# Editing a minibinder against a bacterial RNase III domain

The starting design is an 86-residue helical minibinder that lays its first and third helices against a bacterial RNase III domain-containing protein. Every structure and binding outcome here is computed, not measured.

Target sequence: MKKDDEIRAERESAWIGDAVLALFARSWVLRERGRMDGDWFTRLTSNDFLSALGPPTQVEAKIGAIYREEGLEAAFAWMDEELIPRLKKQMAKQR

Starting design: MKKEFIPVAIFSILEAIKKVQGSSDGSTAEDLLKMGRDDPKIKKAALAQLDADEAKFLAVFDDVGDEKEKKLFLEAFSEVREYLKS

On binder helix 1, Phe11 nestles among target Arg26, Met36 and Phe41, and the following loop pairs with the backbone of target Met36. On helix 3, binder Asp53 forms a salt bridge with target Arg26, while binder Phe57 covers target Leu23. Each mutant is built on the best design so far, the incumbent, and compared with it.

1. Problem: Binder Val64, on helix 3, rests against target Tyr67 and Arg68. What does V64M do to the interaction? Solution: It greatly tightens the predicted interaction, and the mutant becomes the incumbent. Methionine keeps both partners and reaches target Ile16. Extra hydrophobic contact may help, though neighbouring contacts also rearrange.

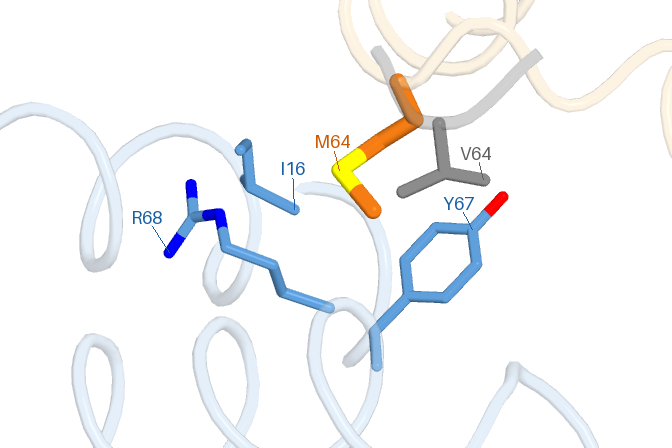
V64M beside target Ile16, Tyr67 and Arg68, with the old side chain gray, the new one orange and target residues blue. Dashes in these pictures mark polar contacts in a single prediction; only those that persist from model to model count as bonds in the text.

2. Problem: Binder Glu69, on helix 4, touches target Leu72. Is binding preserved with E69N? Solution: Predicted binding is essentially preserved, and the incumbent stays. Asparagine touches the same leucine, suggesting that the negative charge is dispensable.

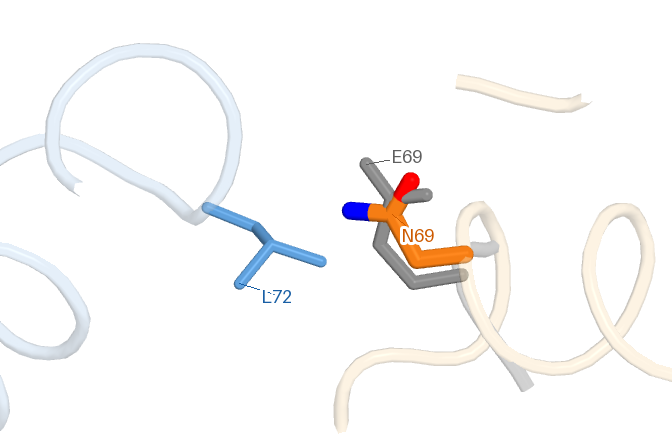
E69N beside target Leu72.

3. Problem: Binder Glu4, on helix 1, hydrogen-bonds to target Ser27, forms a salt bridge with Arg31 and touches Phe76. How does E4D affect affinity? Solution: Predicted affinity falls sharply, so Glu4 stays. Aspartate only grazes target Ser27. It carries the same charge but is one carbon shorter, probably too short to reach these partners.

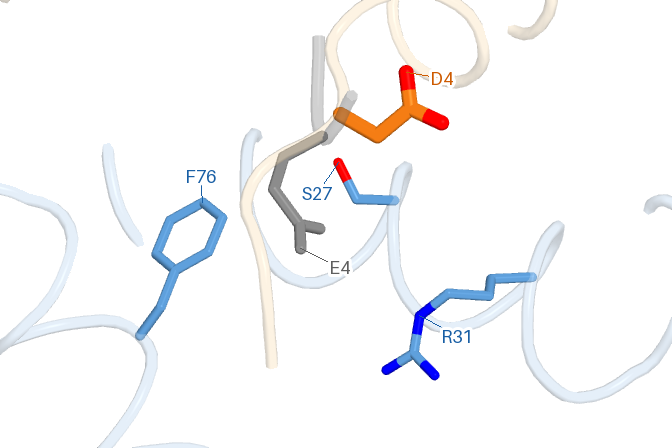
E4D with target Ser27, Arg31 and Phe76.

4. Problem: Binder Met1 lies against target Leu72, Glu73 and Phe76, and binder Glu69 shares that leucine. What does M1V+E69W do to the interaction? Solution: It loosens the modelled interaction, and neither edit is kept. Valine retains only target Glu73, while tryptophan meets Leu72 and Glu73. Losing methionine's hydrophobic reach may matter, but either edit could be responsible.

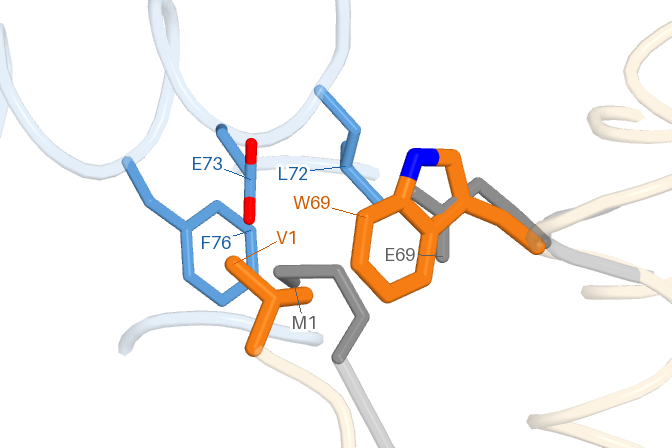
M1V+E69W with target Leu72, Glu73 and Phe76.

5. Problem: Binder Phe11 sits among target Arg26, Leu30, Met36 and Phe41, while binder Met35, on helix 2, has no lasting target contact. Is binding preserved with F11D+M35I? Solution: No, predicted binding is reduced, and the incumbent stands. Aspartate forms a salt bridge with target Arg26 but gives up the hydrophobic partners, probably a poor trade. Isoleucine stays off the interface, and its share is unknown.

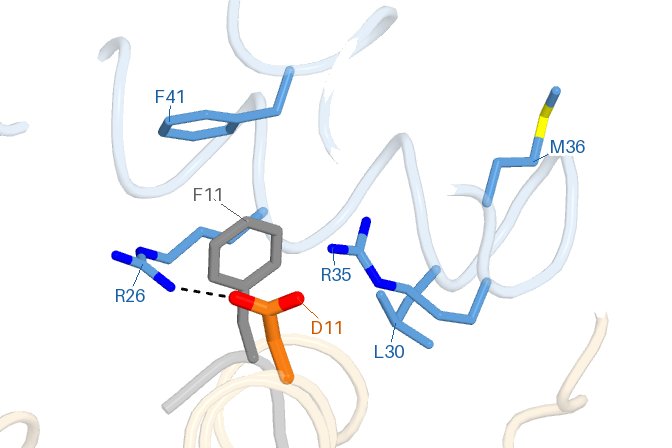
F11D among target Arg26, Leu30, Met36 and Phe41.

6. Problem: How does F11N, replacing the binder's ring in that same target pocket, affect affinity? Solution: Computed affinity drops steeply, so Phe11 remains. Asparagine touches only target Arg26. Since a neutral replacement also suffers, the missing hydrophobic bulk is the likely cause.

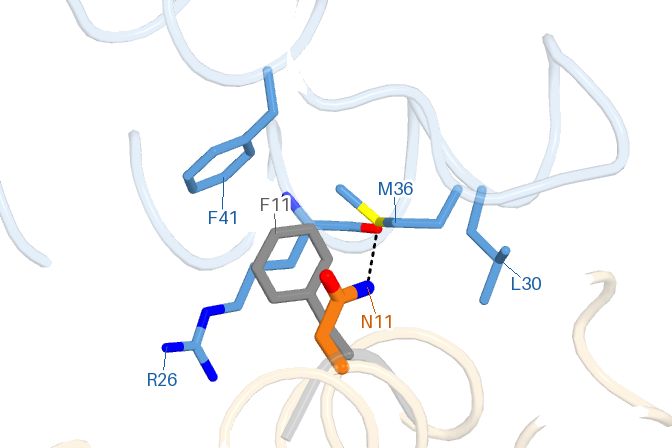
F11N among target Arg26, Leu30, Met36 and Phe41.

7. Problem: Binder Phe5 and Glu69 touch target Leu72, and binder Val60 meets target Trp15 and Ala19. What does F5N+V60L+E69M do to the interaction? Solution: It loosens the predicted interaction severely and is discarded. The binder shifts, its residues 5 and 69 disengage, and its Leu60 meets target Ala19, Val20 and Tyr67. Uncovering target Leu72 may hurt, though no single edit can be blamed.

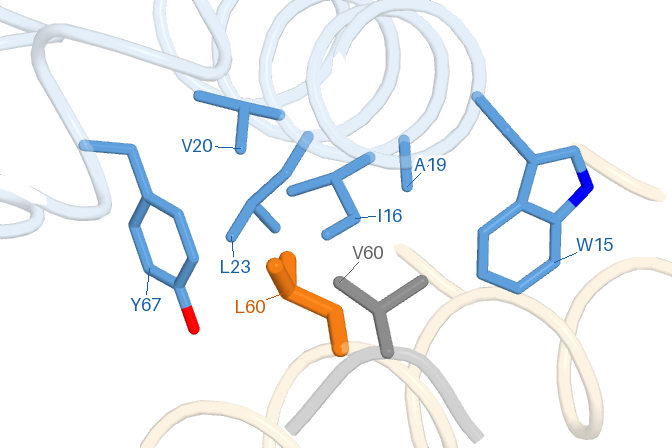
V60L near target Trp15, Ala19, Val20 and Tyr67.

8. Problem: Binder Phe57, on helix 3, spans target Ala19, Ala22, Leu23 and Arg26. Is binding preserved with F57Y? Solution: Yes, modelled binding is about the same, and the incumbent stays. Tyrosine keeps only target Leu23, so the contacts do not readily explain this tolerance.

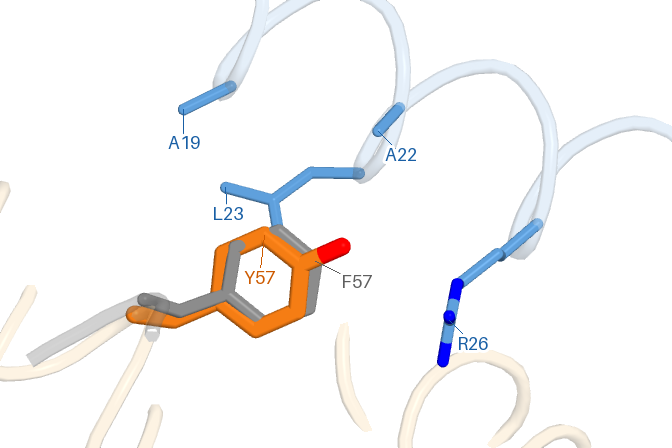
F57Y with target Ala19, Ala22, Leu23 and Arg26.

9. Problem: Binder Phe11 fills the pocket by target Phe41, and binder Met64 touches target Ile16, Tyr67 and Arg68. How does F11D+M64S affect affinity? Solution: Predicted affinity decreases greatly, and the pair is dropped. No reliable bound arrangement emerges, so new contacts cannot be read. Removing hydrophobic side chains from both main helices may leave too little to seat the binder.

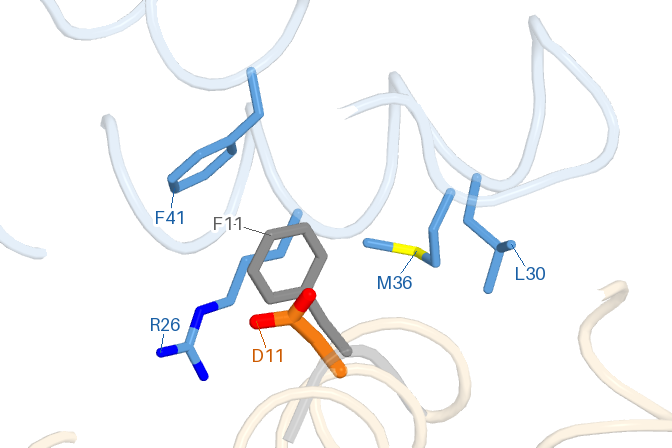
F11D with target Arg26, Leu30, Met36 and Phe41.

10. Problem: Binder Asp63, on helix 3, leans on target Trp15. What does D63F do to the interaction? Solution: It tightens the computed interaction, giving a new incumbent. Phenylalanine contacts both target Trp15 and Ile16. An aromatic ring probably suits this greasy patch better than a carboxylate, which is costly to take out of water.

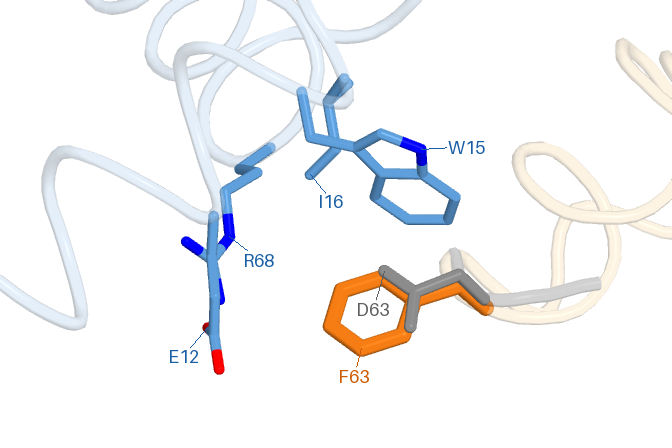
D63F with target Glu12, Trp15, Ile16 and Arg68.

11. Problem: Binder Pro7 touches target Ser27, Leu30 and Arg31, binder Ala29 has no stable partner, and binder Met64 meets target Ile16, Tyr67 and Arg68. Is binding preserved with P7L+A29P+M64V? Solution: Predicted binding is preserved and improved, and all three edits carry forward. Leucine keeps the same partners, the new proline brushes target Leu30 and Gly34, and valine holds target Ile16 and Tyr67. Replacing proline may steady helix 1, but the credit cannot be divided.

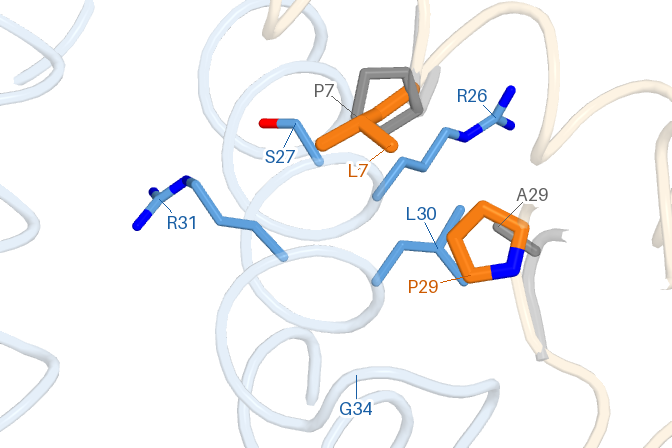
P7L+A29P near target Ser27, Leu30, Arg31 and Gly34.

12. Problem: Binder Leu7 lies along target Ser27, Leu30 and Arg31, and binder loop residue Asp25 hydrogen-bonds to the backbone of target Gly38. How does L7Q+D25Y affect affinity? Solution: There is no discernible predicted effect, so the incumbent remains. Glutamine loses target Arg31, while tyrosine trades the hydrogen bond for contact with target Asp37 and Gly38. Gains and losses may cancel.

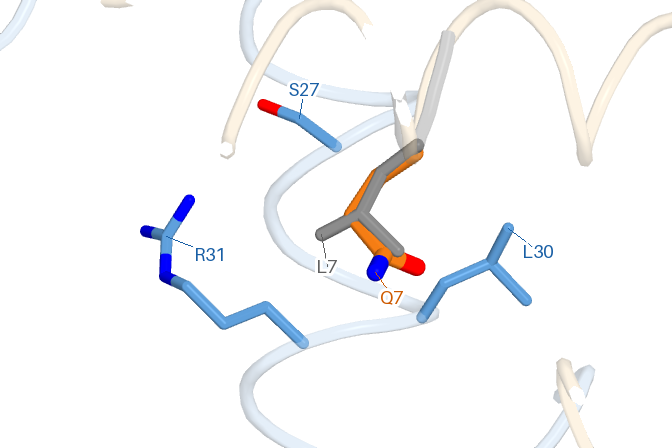
L7Q beside target Ser27, Leu30 and Arg31.

13. Problem: Binder Val64 touches target Ile16 and Tyr67, while binder Glu69 meets target Leu72 near the similarly charged Glu73. What does V64S+E69S do to the interaction? Solution: Nothing notable; the modelled interaction holds, as does the incumbent. Binder Ser64 keeps target Tyr67, and binder Ser69 skims target Leu72. Relief from charge repulsion might offset the thinner packing.

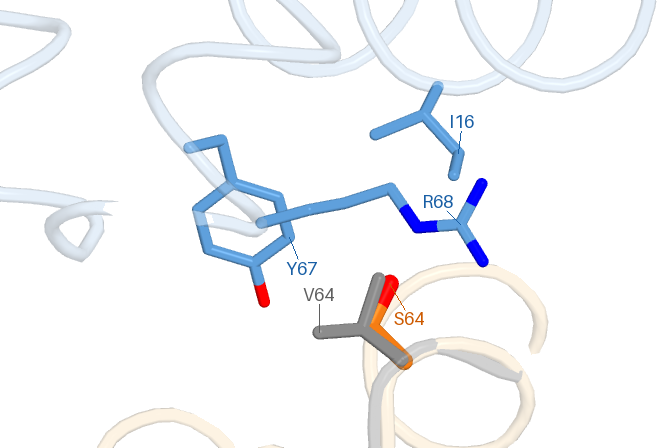
V64S beside target Ile16, Tyr67 and Arg68.

14. Problem: Binder loop residue Ser27 pairs backbones with target Met36, and binder Val64 meets target Ile16 and Tyr67. Is binding preserved with S27L+V64A? Solution: No, predicted binding is much reduced, and neither edit survives. The backbone bond persists, but alanine scarcely reaches target Tyr67, and binder Phe63 loses target Trp15. Serine at 64 is tolerated in the previous mutant, so the loop edit may contribute.

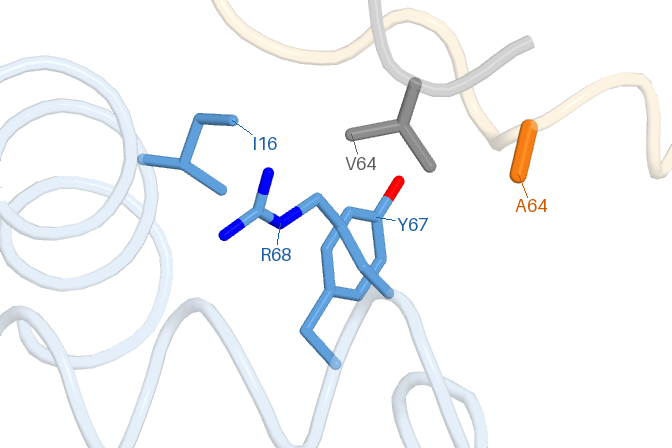
V64A beside target Ile16, Tyr67 and Arg68.

15. Problem: Binder Ser12, on helix 1, grazes target Arg26, and binder Phe61, on helix 3, rests on target Leu23 and Tyr67. How does S12W+F61V affect affinity? Solution: Expected affinity plunges, and the incumbent stays. The binder cannot be placed with confidence. Tryptophan may crowd the interface, valine may leave a cavity, or both.

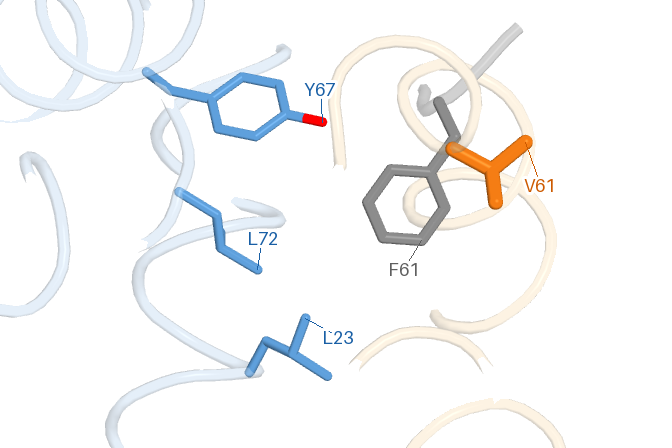
F61V with target Leu23, Tyr67 and Leu72.

16. Problem: Binder Phe11 still contacts target Arg26, Leu30, Met36 and Phe41. What does F11W do to the interaction? Solution: The predicted interaction holds steady, and Phe11 is retained. Tryptophan keeps those partners and adds target Val29, suggesting that the pocket accepts a larger ring without rewarding it.

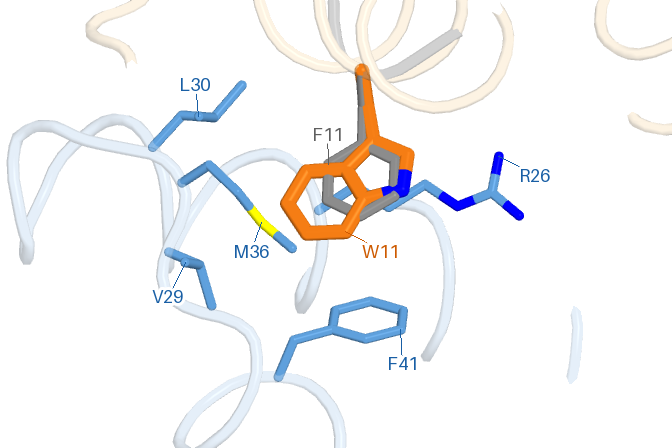
F11W among target Arg26, Val29, Leu30, Met36 and Phe41.

17. Problem: Is binding preserved when F11D alone replaces the binder's ring in that pocket? Solution: No, computed binding is far weaker, and the edit is rejected. Aspartate again pairs with target Arg26 and abandons Leu30, Met36 and Phe41. With the edit isolated, it appears that a salt bridge cannot repay the lost hydrophobic burial.

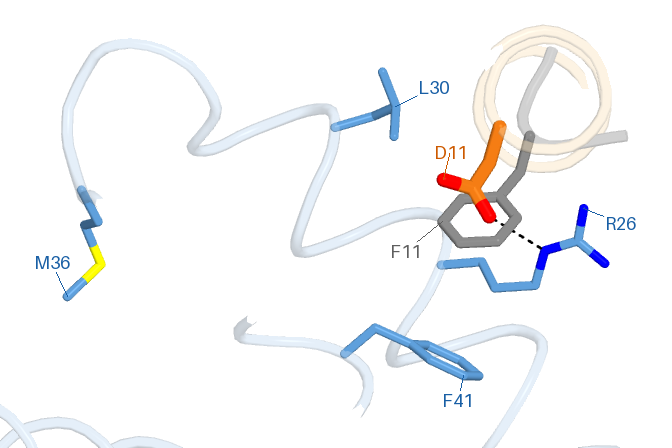
F11D beside target Arg26, Leu30, Met36 and Phe41.

18. Problem: Binder Phe11 occupies its usual pocket, and binder loop residue Asp66 touches and hydrogen-bonds to target Tyr67. How does F11Y+D66Y affect affinity? Solution: Predicted affinity decreases, leaving the incumbent in place. Binder Tyr11 loses target Leu30, while binder Tyr66 bonds to the backbones of target Tyr67 and Arg68 and touches Gly71. The pocket may dislike a hydroxyl, or the loop edit may disturb helix 3, where binder Val60 loses target Trp15 and Ala19.

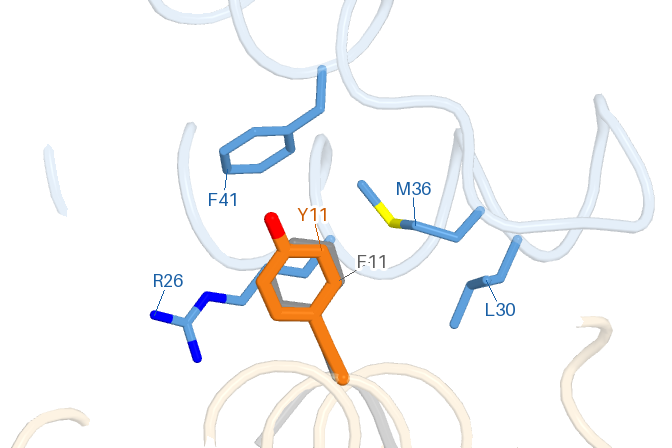
F11Y among target Arg26, Leu30, Met36 and Phe41.

19. Problem: Binder Leu14, on helix 1, touches target Met36, and binder Glu69 sits on target Leu72 near Glu73. What does L14G+E69N do to the interaction? Solution: It tightens the predicted interaction, and this mutant takes over. Glycine hardly reaches target Met36, but binder Ser24 now meets it, and asparagine keeps target Leu72 without repelling Glu73. A resettled loop or charge relief may help, although E69N alone makes little difference in an earlier incumbent.

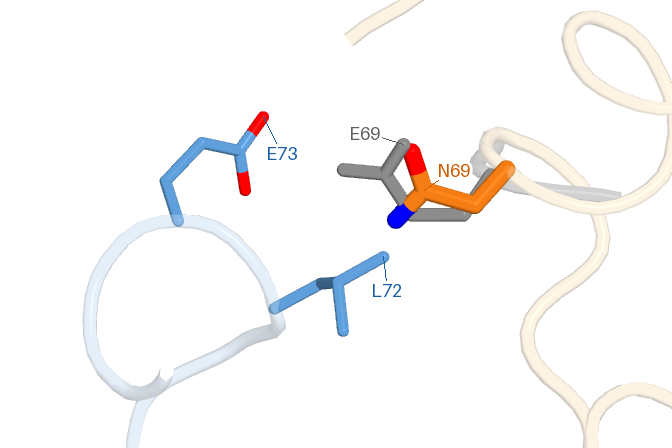
E69N beside target Leu72 and Glu73.

The best design overall carries P7L+L14G+A29P+D63F+E69N, with position 64 back at valine. It is predicted to bind far better than the start, through a confidently modelled interface.

Final design: MKKEFILVAIFSIGEAIKKVQGSSDGSTPEDLLKMGRDDPKIKKAALAQLDADEAKFLAVFDFVGDEKNKKLFLEAFSEVREYLKS

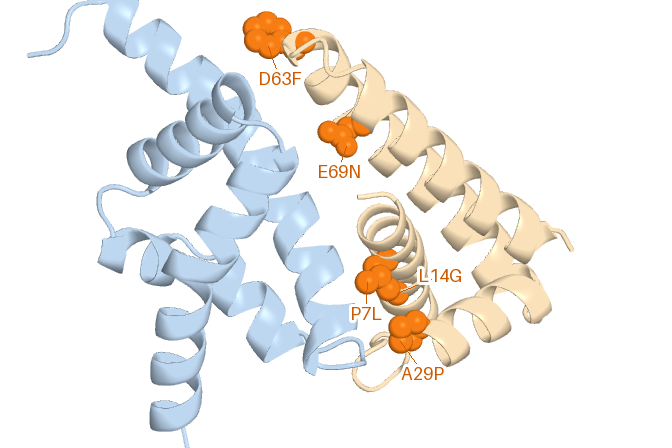
The final complex, with the target pale blue, the binder pale orange and side chains that differ from the start as orange spheres.

The predictions favor hydrophobic coverage of this target. Binder position 11 wants phenylalanine or tryptophan against target Leu30, Met36 and Phe41, and position 63 prefers phenylalanine to aspartate against target Trp15 and Ile16. Aromatic rings at binder 57 and 61 cover target Leu23, while binder Met1 and Phe5 cover target Leu72, though edits at 1, 5 and 61 appear only in combinations. Binder position 4 prefers glutamate to the shorter aspartate. The best design also keeps the binder Asp53 salt bridge to target Arg26 and the loop's backbone pairing with target Met36.

There is more freedom at binder 7, which accepts leucine or glutamine, at 64, where the preference seems to depend on the other edits, and at 69, where a small neutral polar residue serves. Above all, the predictions argue against putting a small polar residue at binder 11, even to gain a salt bridge, and against giving up several hydrophobic contacts at once.